# Substitutions in a nanobody against a putative glycosyl hydrolase

The target is a putative secreted glycosyl hydrolase protein from Gammaproteobacteria.

Target sequence: MADYTEGLANANRFEPGIITAGQPTAAQLEAAQAQGVKTVVNLRSDGEMKDFDEAALVKKTGMNYVHIPVAGPNDINEANARLLDEALVPGALPALVHCGSANRVGALIAYRARFIQHKNDHESMGLGIVAGLDPDGSLLDAVAQKIG

Starting nanobody (VHH), numbered sequentially along the chain: EVQLVESGGGLVQPGGSLRLSCAASGRTSSINFMAWYRQAPGKGRELVAGITRKGVGLYADSVKGRFTISRDNAKNTLYLQMNSLRPEDTAVYYCAATRRRRISRLQLREGNYNYWGQGTLVTVSS

Predicted structure:
């Protein structure tokens, strides 16, 4: 599949059908739709978005829009991990999962791997890192405590 | 600049063990991820294992459960403990380091590393 992620902030081909990234532009979201993306998962909090109405844009294109606000470590939890897992069922793919820089995306993916997919703590942290979790940041420390 | 110097390679029989070391010197505070790569004769370099600054290890499927990557921050040294060695593990092993803060599966390709060692030969043969 052609990679619609060229120029997309901090983009990662996390798994087949799942791209993780920082904030896409409106043009990048339209390109994602044109290349067959079915689902956009946005982890940014409501007060964080300023540039355009992402929900309205994504819905206008016909893609599924899933909003799971993650403001900080307390939002890396079982409820949000289950919402992410449900948004990523095979019928919903291909999917783009994003926040501002992919850091929170990586954090929630690590939690999902540990507690929803039942992987061990080492593998789960590795999946978070390759999905965008900052390997030198405080969110990594918080997630490591939760899953270890 | 960062310099990486590998040691610990050698000849070992199948089923044996070796421990590789990679001493890092220079401006090591800028390094966010370190890795071991290997290159068998006639093949391209492939990732063996990598480790984040905070100690999260990543492994190729071919070595998972047999190899352990670790680092000693006081000595600025990266290690690879290789157990249950097989003839197909025969290769030159390279230490690599990157300043990149984001680490994805695409970004773990060899072209994304800023610094490389000279390599140490591991031969697994009866």

All structures and binding outcomes here are computed predictions rather than measurements.

## Round 1: T52D

The binder with T52D is a weaker predicted hit than the starting design, which is our first baseline. The substitution puts a negative charge in place of a small, neutral CDR2 side chain. Neither version is placed on the target with confidence, so contacts cannot explain the decline. T52 stays.

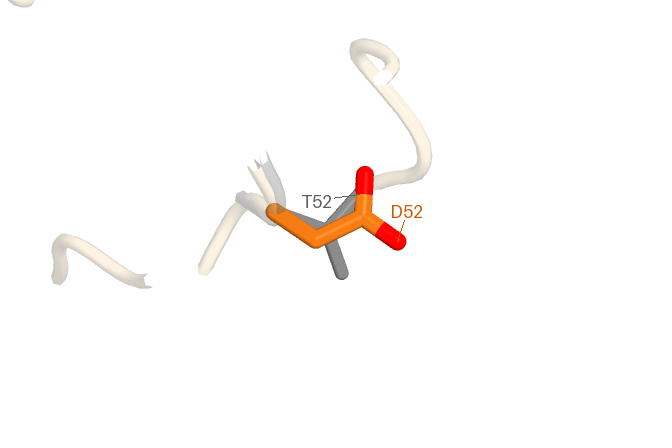
T52D with the old binder laid onto the new pose, the old side chain gray and the new one orange; target residues, blue in close-ups, are too distant to be drawn here. Only one of the repeated predictions is pictured each time, with dashes for its possible hydrogen bonds; the description keeps to bonds found in a majority of the models.

## Round 2: K54T/R102E

Bearing K54T/R102E, the binder is predicted to bind less strongly than the baseline. One positive charge disappears from CDR2, and another is reversed in CDR3. The target may prefer a more positive partner, but without a reliable pose that is only a guess. Both substitutions are dropped.

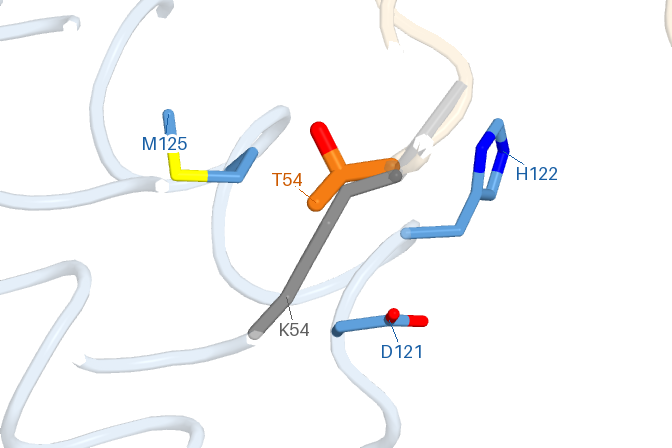
K54T with target D121, H122 and M125, the old binder laid onto the new pose.

## Round 3: R102K/R105V

Under R102K/R105V, modelled binding is worse. CDR3 loses two arginines: lysine keeps the charge but offers fewer hydrogen bonds, while valine is short and nonpolar. The pose remains uncertain and the two effects cannot be separated, so both arginines stay.

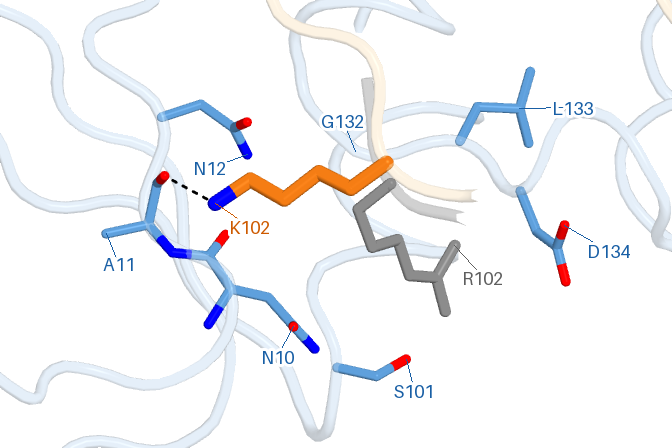
R102K with nearby target residues, including N12, S101, G132 and D134.

## Round 4: L58Q/Q107S

Predicted binding after L58Q/Q107S is worse than that of the baseline. A hydrophobic CDR2 residue becomes polar, and a polar CDR3 residue shrinks. There are no dependable contacts to show which matters, and neither substitution is kept.

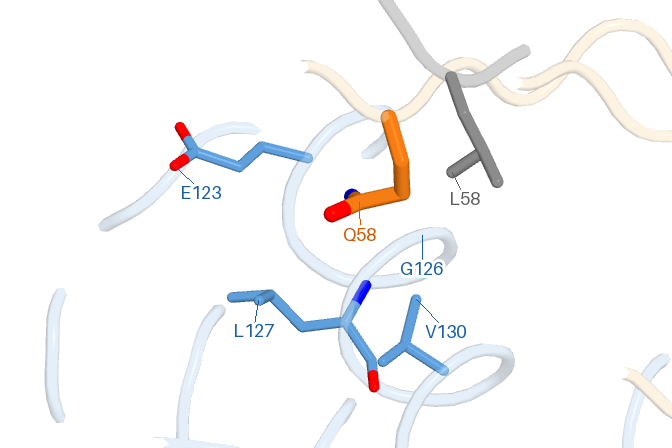
L58Q with target E123, G126, L127 and V130.

## Round 5: N32D

The binder with N32D is a weaker computed hit than the baseline. Aspartate has nearly the shape of asparagine, which suggests that negative charge is unwelcome at this CDR1 position, although no trustworthy pose supports that reading. The starting design remains the baseline.

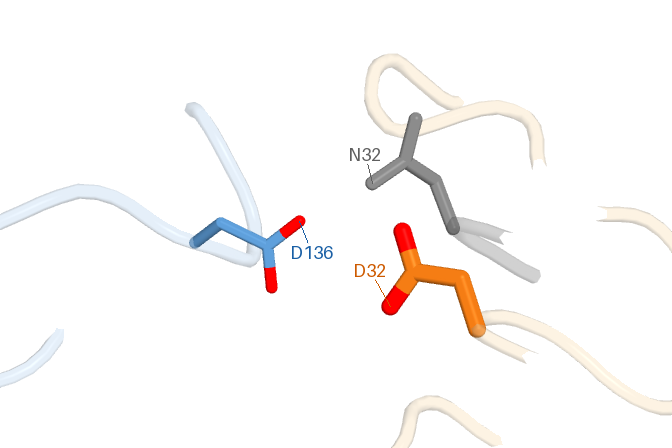
N32D with target D136.

## Round 6: G55Q/V56I

Bearing G55Q/V56I in CDR2, the binder is expected to bind more strongly. A well-defined pose now appears, with binder I56 resting against target M125, I129 and L140. Binder Q55 finds no consistent partner.

Isoleucine adds one carbon to valine and plausibly fills this hydrophobic, helical patch better. However, replacing glycine can also restrict a loop's motion, so the credit belongs to the pair. Both enter the baseline.

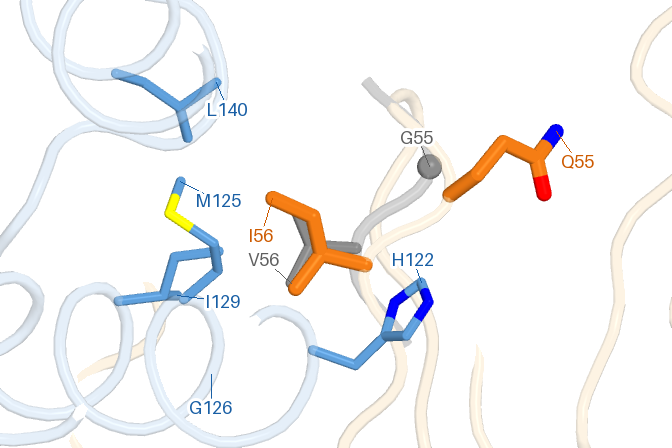
G55Q/V56I with target H122, M125, G126, I129 and L140.

## Round 7: I56L

Under I56L, predicted binding is far worse. Where isoleucine lay against target M125, I129 and L140, the leucine variant has no reliable pose at all. The two side chains are equal in size but branch at different carbons. Shape therefore seems to matter here beyond hydrophobicity, and I56 stays.

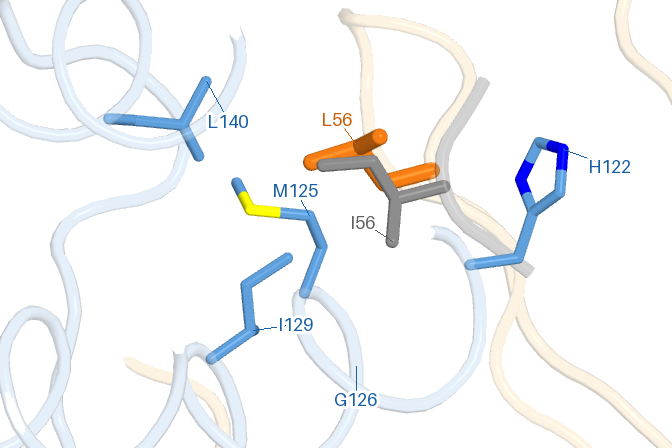
I56L with target H122, M125, G126, I129 and L140.

## Round 8: G57A

Modelled binding after G57A is on par with that of the baseline. This CDR2 glycine only grazes target H122, and alanine makes no lasting contact. Elsewhere, binder R105 settles against target F14, without a net benefit. The added methyl group appears tolerated, but it is not carried forward.

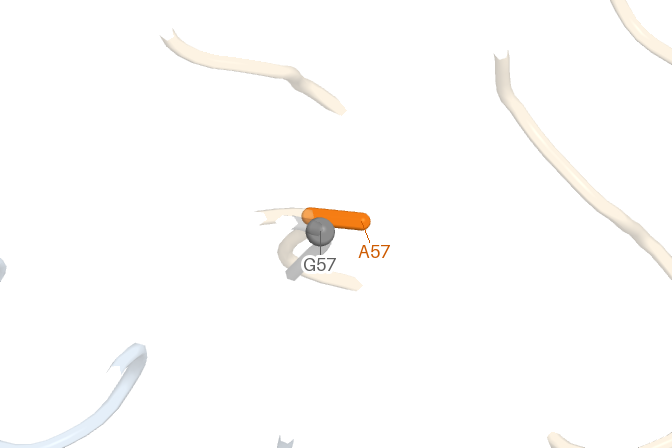
G57A, with no target residue near enough to be drawn.

## Round 9: N32R

The binder with N32R is a stronger predicted hit than the baseline. In CDR1, asparagine hardly reaches target D136, whereas the longer, positive arginine forms a salt bridge with it. Charge complementarity would explain both this gain and the decline with aspartate in round 5. R32 joins the baseline.

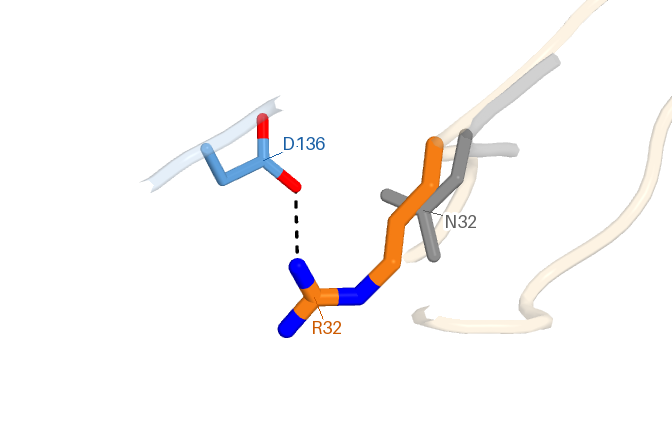
N32R with target D136.

## Round 10: L106D

Bearing L106D, the binder is predicted to bind far more strongly. The CDR3 leucine has no stable partner, while aspartate forms a salt bridge with target R13. Binder R53 also gains a salt bridge with target D136, although binder I103 loosens its contact with target I129.

The likely benefit is that an idle hydrophobic side chain becomes a charged anchor. The baseline now carries N32R/G55Q/V56I/L106D.

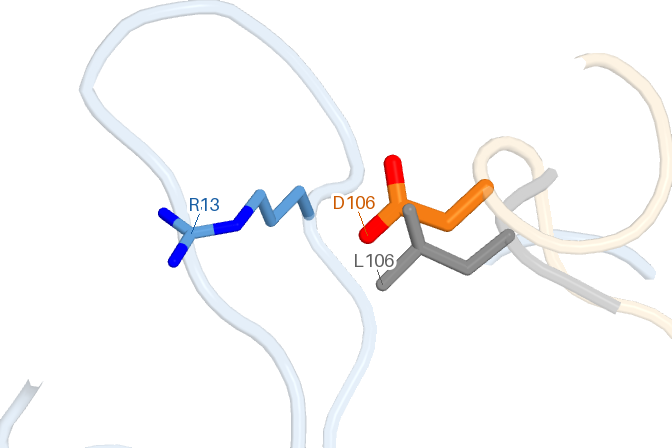
L106D with target R13.

## Round 11: L108F

Under L108F, computed binding is far worse. The CDR3 leucine just brushes target V130, and phenylalanine holds no steady contact. The damage appears elsewhere: binder R53 and D106 lose their salt bridges to target D136 and R13, and binder R105 no longer rests on target F14. The bulkier ring may disturb the loop arrangement that supports these contacts. L108 stays.

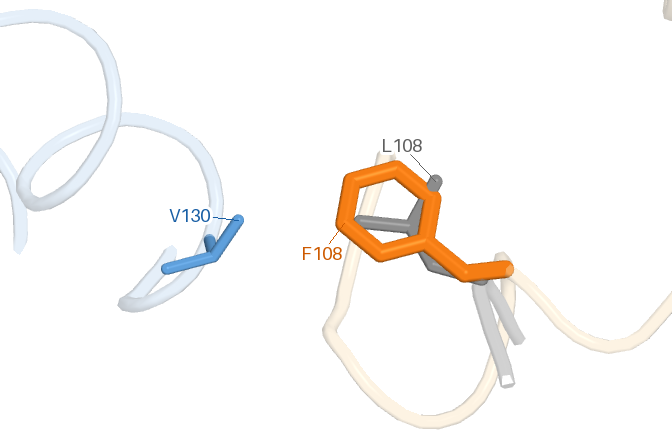
L108F with target V130.

## Round 12: I103N

Predicted binding after I103N is far worse than that of the baseline. In CDR3, isoleucine lightly touches target I129 and V130, while asparagine only skims target N10. Binder I56 gains contact with target L140, but binder R105 loses its hydrogen bond to the target F14 backbone and its packing against F14 and V130. I103 may help position its neighbours in the loop, and it is retained.

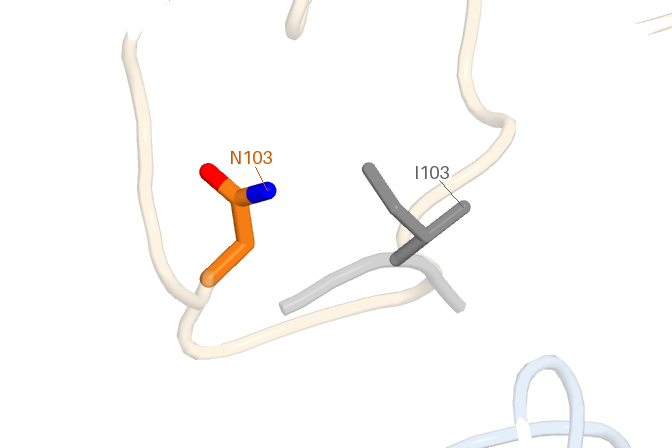
I103N with the old binder laid onto the new pose and no target residue near enough to be drawn.

## Round 13: L58Y/S104H

The binder with L58Y/S104H is a far weaker modelled hit. In the baseline, L58 of CDR2 lies against target G126, and S104 of CDR3 grazes target N12 and V130. With larger rings at both positions, the binder can no longer be placed confidently. Crowding is plausible, but cannot be assigned to either substitution, and both are discarded.

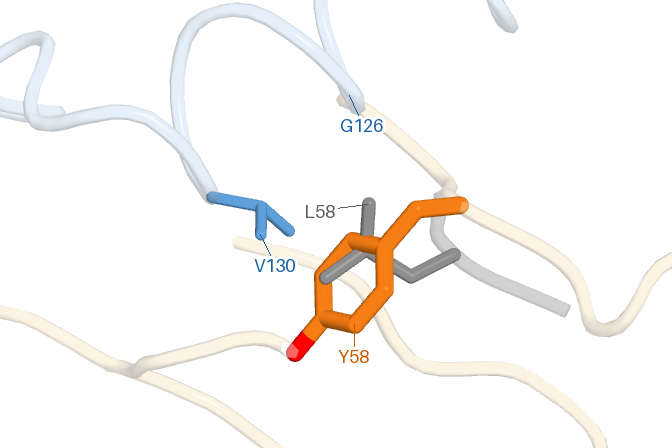
L58Y with target G126 and V130.

## Round 14: I103Y

Bearing I103Y, the binder is expected to bind far less strongly. Isoleucine's light contact with target I129 and V130 gives way to an uncertain pose. A large aromatic residue thus fares poorly where a small polar one also did, suggesting that this position needs a particular shape. The baseline is unchanged.

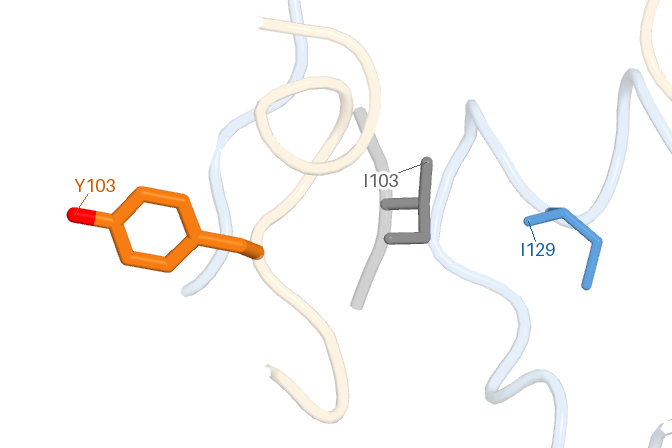
I103Y with target I129, the variant laid onto the earlier design's pose.

## Round 15: L58H/R101H

Under L58H/R101H, predicted binding is far worse. Binder H58 keeps leucine's contact with target G126 and adds V130. In CDR3, H101 touches and hydrogen-bonds to target D134, replacing arginine's salt bridge.

Binder T52, I56 and R102 gain contacts, but binder K54 stops packing against target D136, and binder D106 loses its bridge to target R13. Histidine is mostly neutral, and the new contacts may not repay the lost charge pairs. Neither substitution is tested alone, and neither is kept.

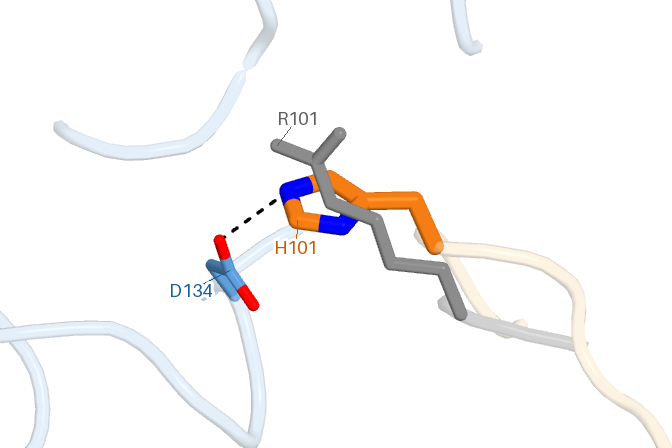
R101H with target D134.

## Round 16: G57A/D106L

Computed binding after G57A/D106L is far worse than that of the baseline. Binder A57 gives up glycine's faint contact with target H122, and L106 leans on target N12 and R13 without a salt bridge. Binder I56, L58 and R102 gain contacts, while binder K64 loses its bridge to target E123 and R105 its packing on target F14.

Since G57A alone was neutral on an earlier baseline and D106L undoes round 10, losing the aspartate is the likelier cause. The pair is dropped.

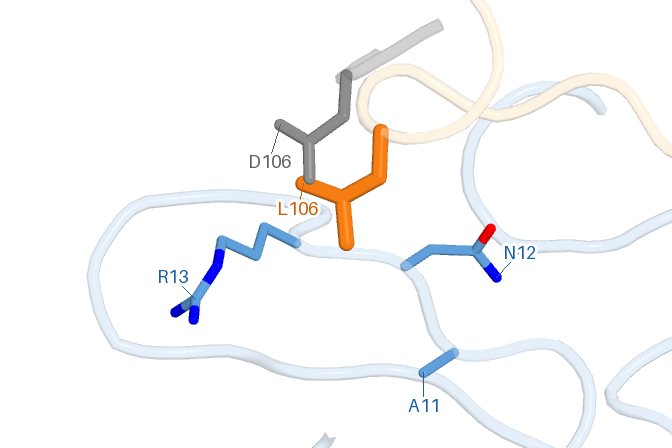
D106L with target A11, N12 and R13.

## Round 17: I103L

The binder with I103L is a far weaker predicted hit. Leucine sits more firmly on target I129 than isoleucine does, yet binder R105 loses its packing against target F14. With asparagine, tyrosine and leucine all faring poorly, isoleucine's branching close to the backbone may be what shapes CDR3. I103 stays.

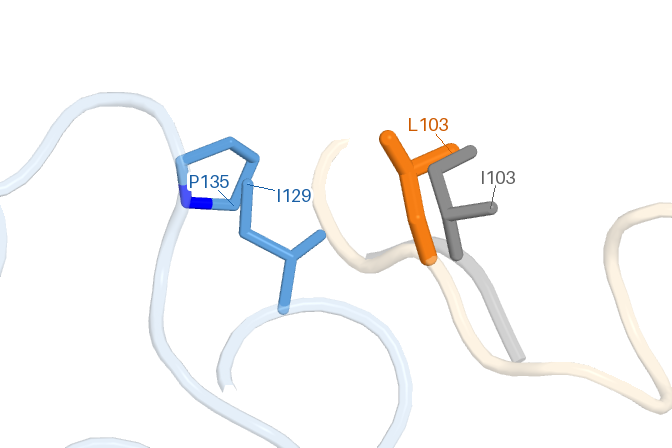
I103L with target I129 and P135.

## Round 18: T52A/R101S

Bearing T52A/R101S, the binder is predicted to bind far less strongly. Binder T52 rests against target P135, whereas alanine only brushes P135 and I129. Binder S101 merely grazes target D134 and P135, giving up arginine's salt bridge. Binder L58 gains contact with target V130, apparently too little to compensate. Either shortened side chain could be responsible, and neither is adopted.

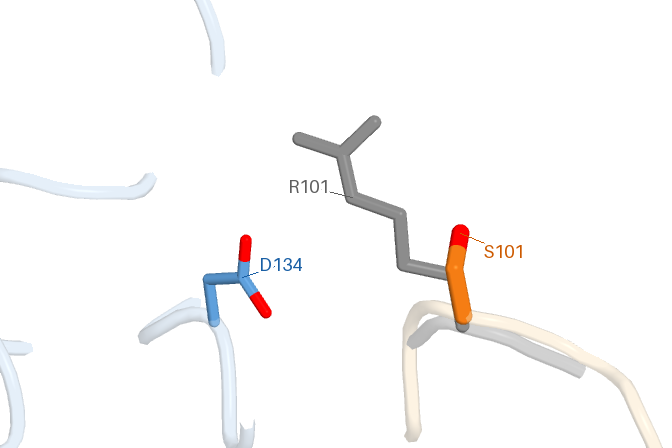
R101S with target D134.

## The resulting design

The best design is the round 10 baseline, N32R/G55Q/V56I/L106D. Its interface is modelled with confidence, and its predicted binding is far better than that of the starting nanobody.

Final sequence: EVQLVESGGGLVQPGGSLRLSCAASGRTSSIRFMAWYRQAPGKGRELVAGITRKQIGLYADSVKGRFTISRDNAKNTLYLQMNSLRPEDTAVYYCAATRRRRISRDQLREGNYNYWGQGTLVTVSS

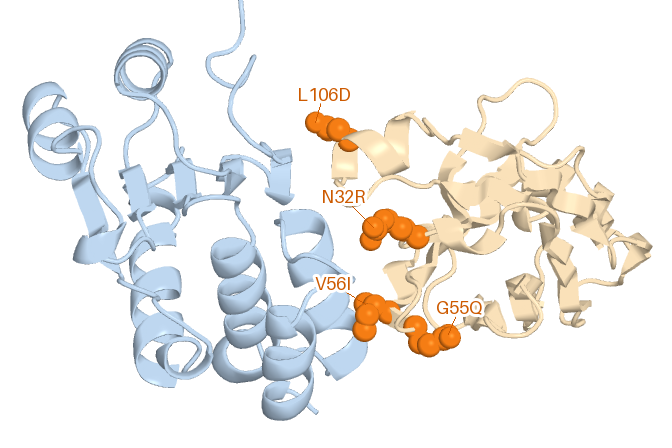
The whole final complex, with the target pale blue, the binder pale orange and the side chains that differ from the start shown as orange spheres.

## What this target wants from a binder

The predictions favor long, positive side chains facing the target's acidic residues. Binder R32 and R53 pair with target D136, R101 with target D134, K54 with target D141, and framework K64 with target E123. Opposite target R13 the preference reverses, and binder position 106 does much better with aspartate than with leucine.

They also favor two more CDR3 arginines, which grip the target's backbone. Binder R102 hydrogen-bonds to target S101 and G132 while lying against D134. Binder R105 hydrogen-bonds to target F14 and packs against F14 and V130.

The remaining packing suits side chains of modest size: binder I56 on target M125, L58 on target G126, and T52 on target P135. Binder Q55 arrived together with I56, and its own contribution is unknown.

The predictions argue against acidic residues at binder positions 32 and 52, against leucine in place of I56 or I103, and against aromatic rings at 103 or 108. Every pair of substitutions that removes a CDR3 arginine also fares worse. Light contact with the target does not make a position free to change, because binder I103 and L108 appear to support the residues that carry the interface.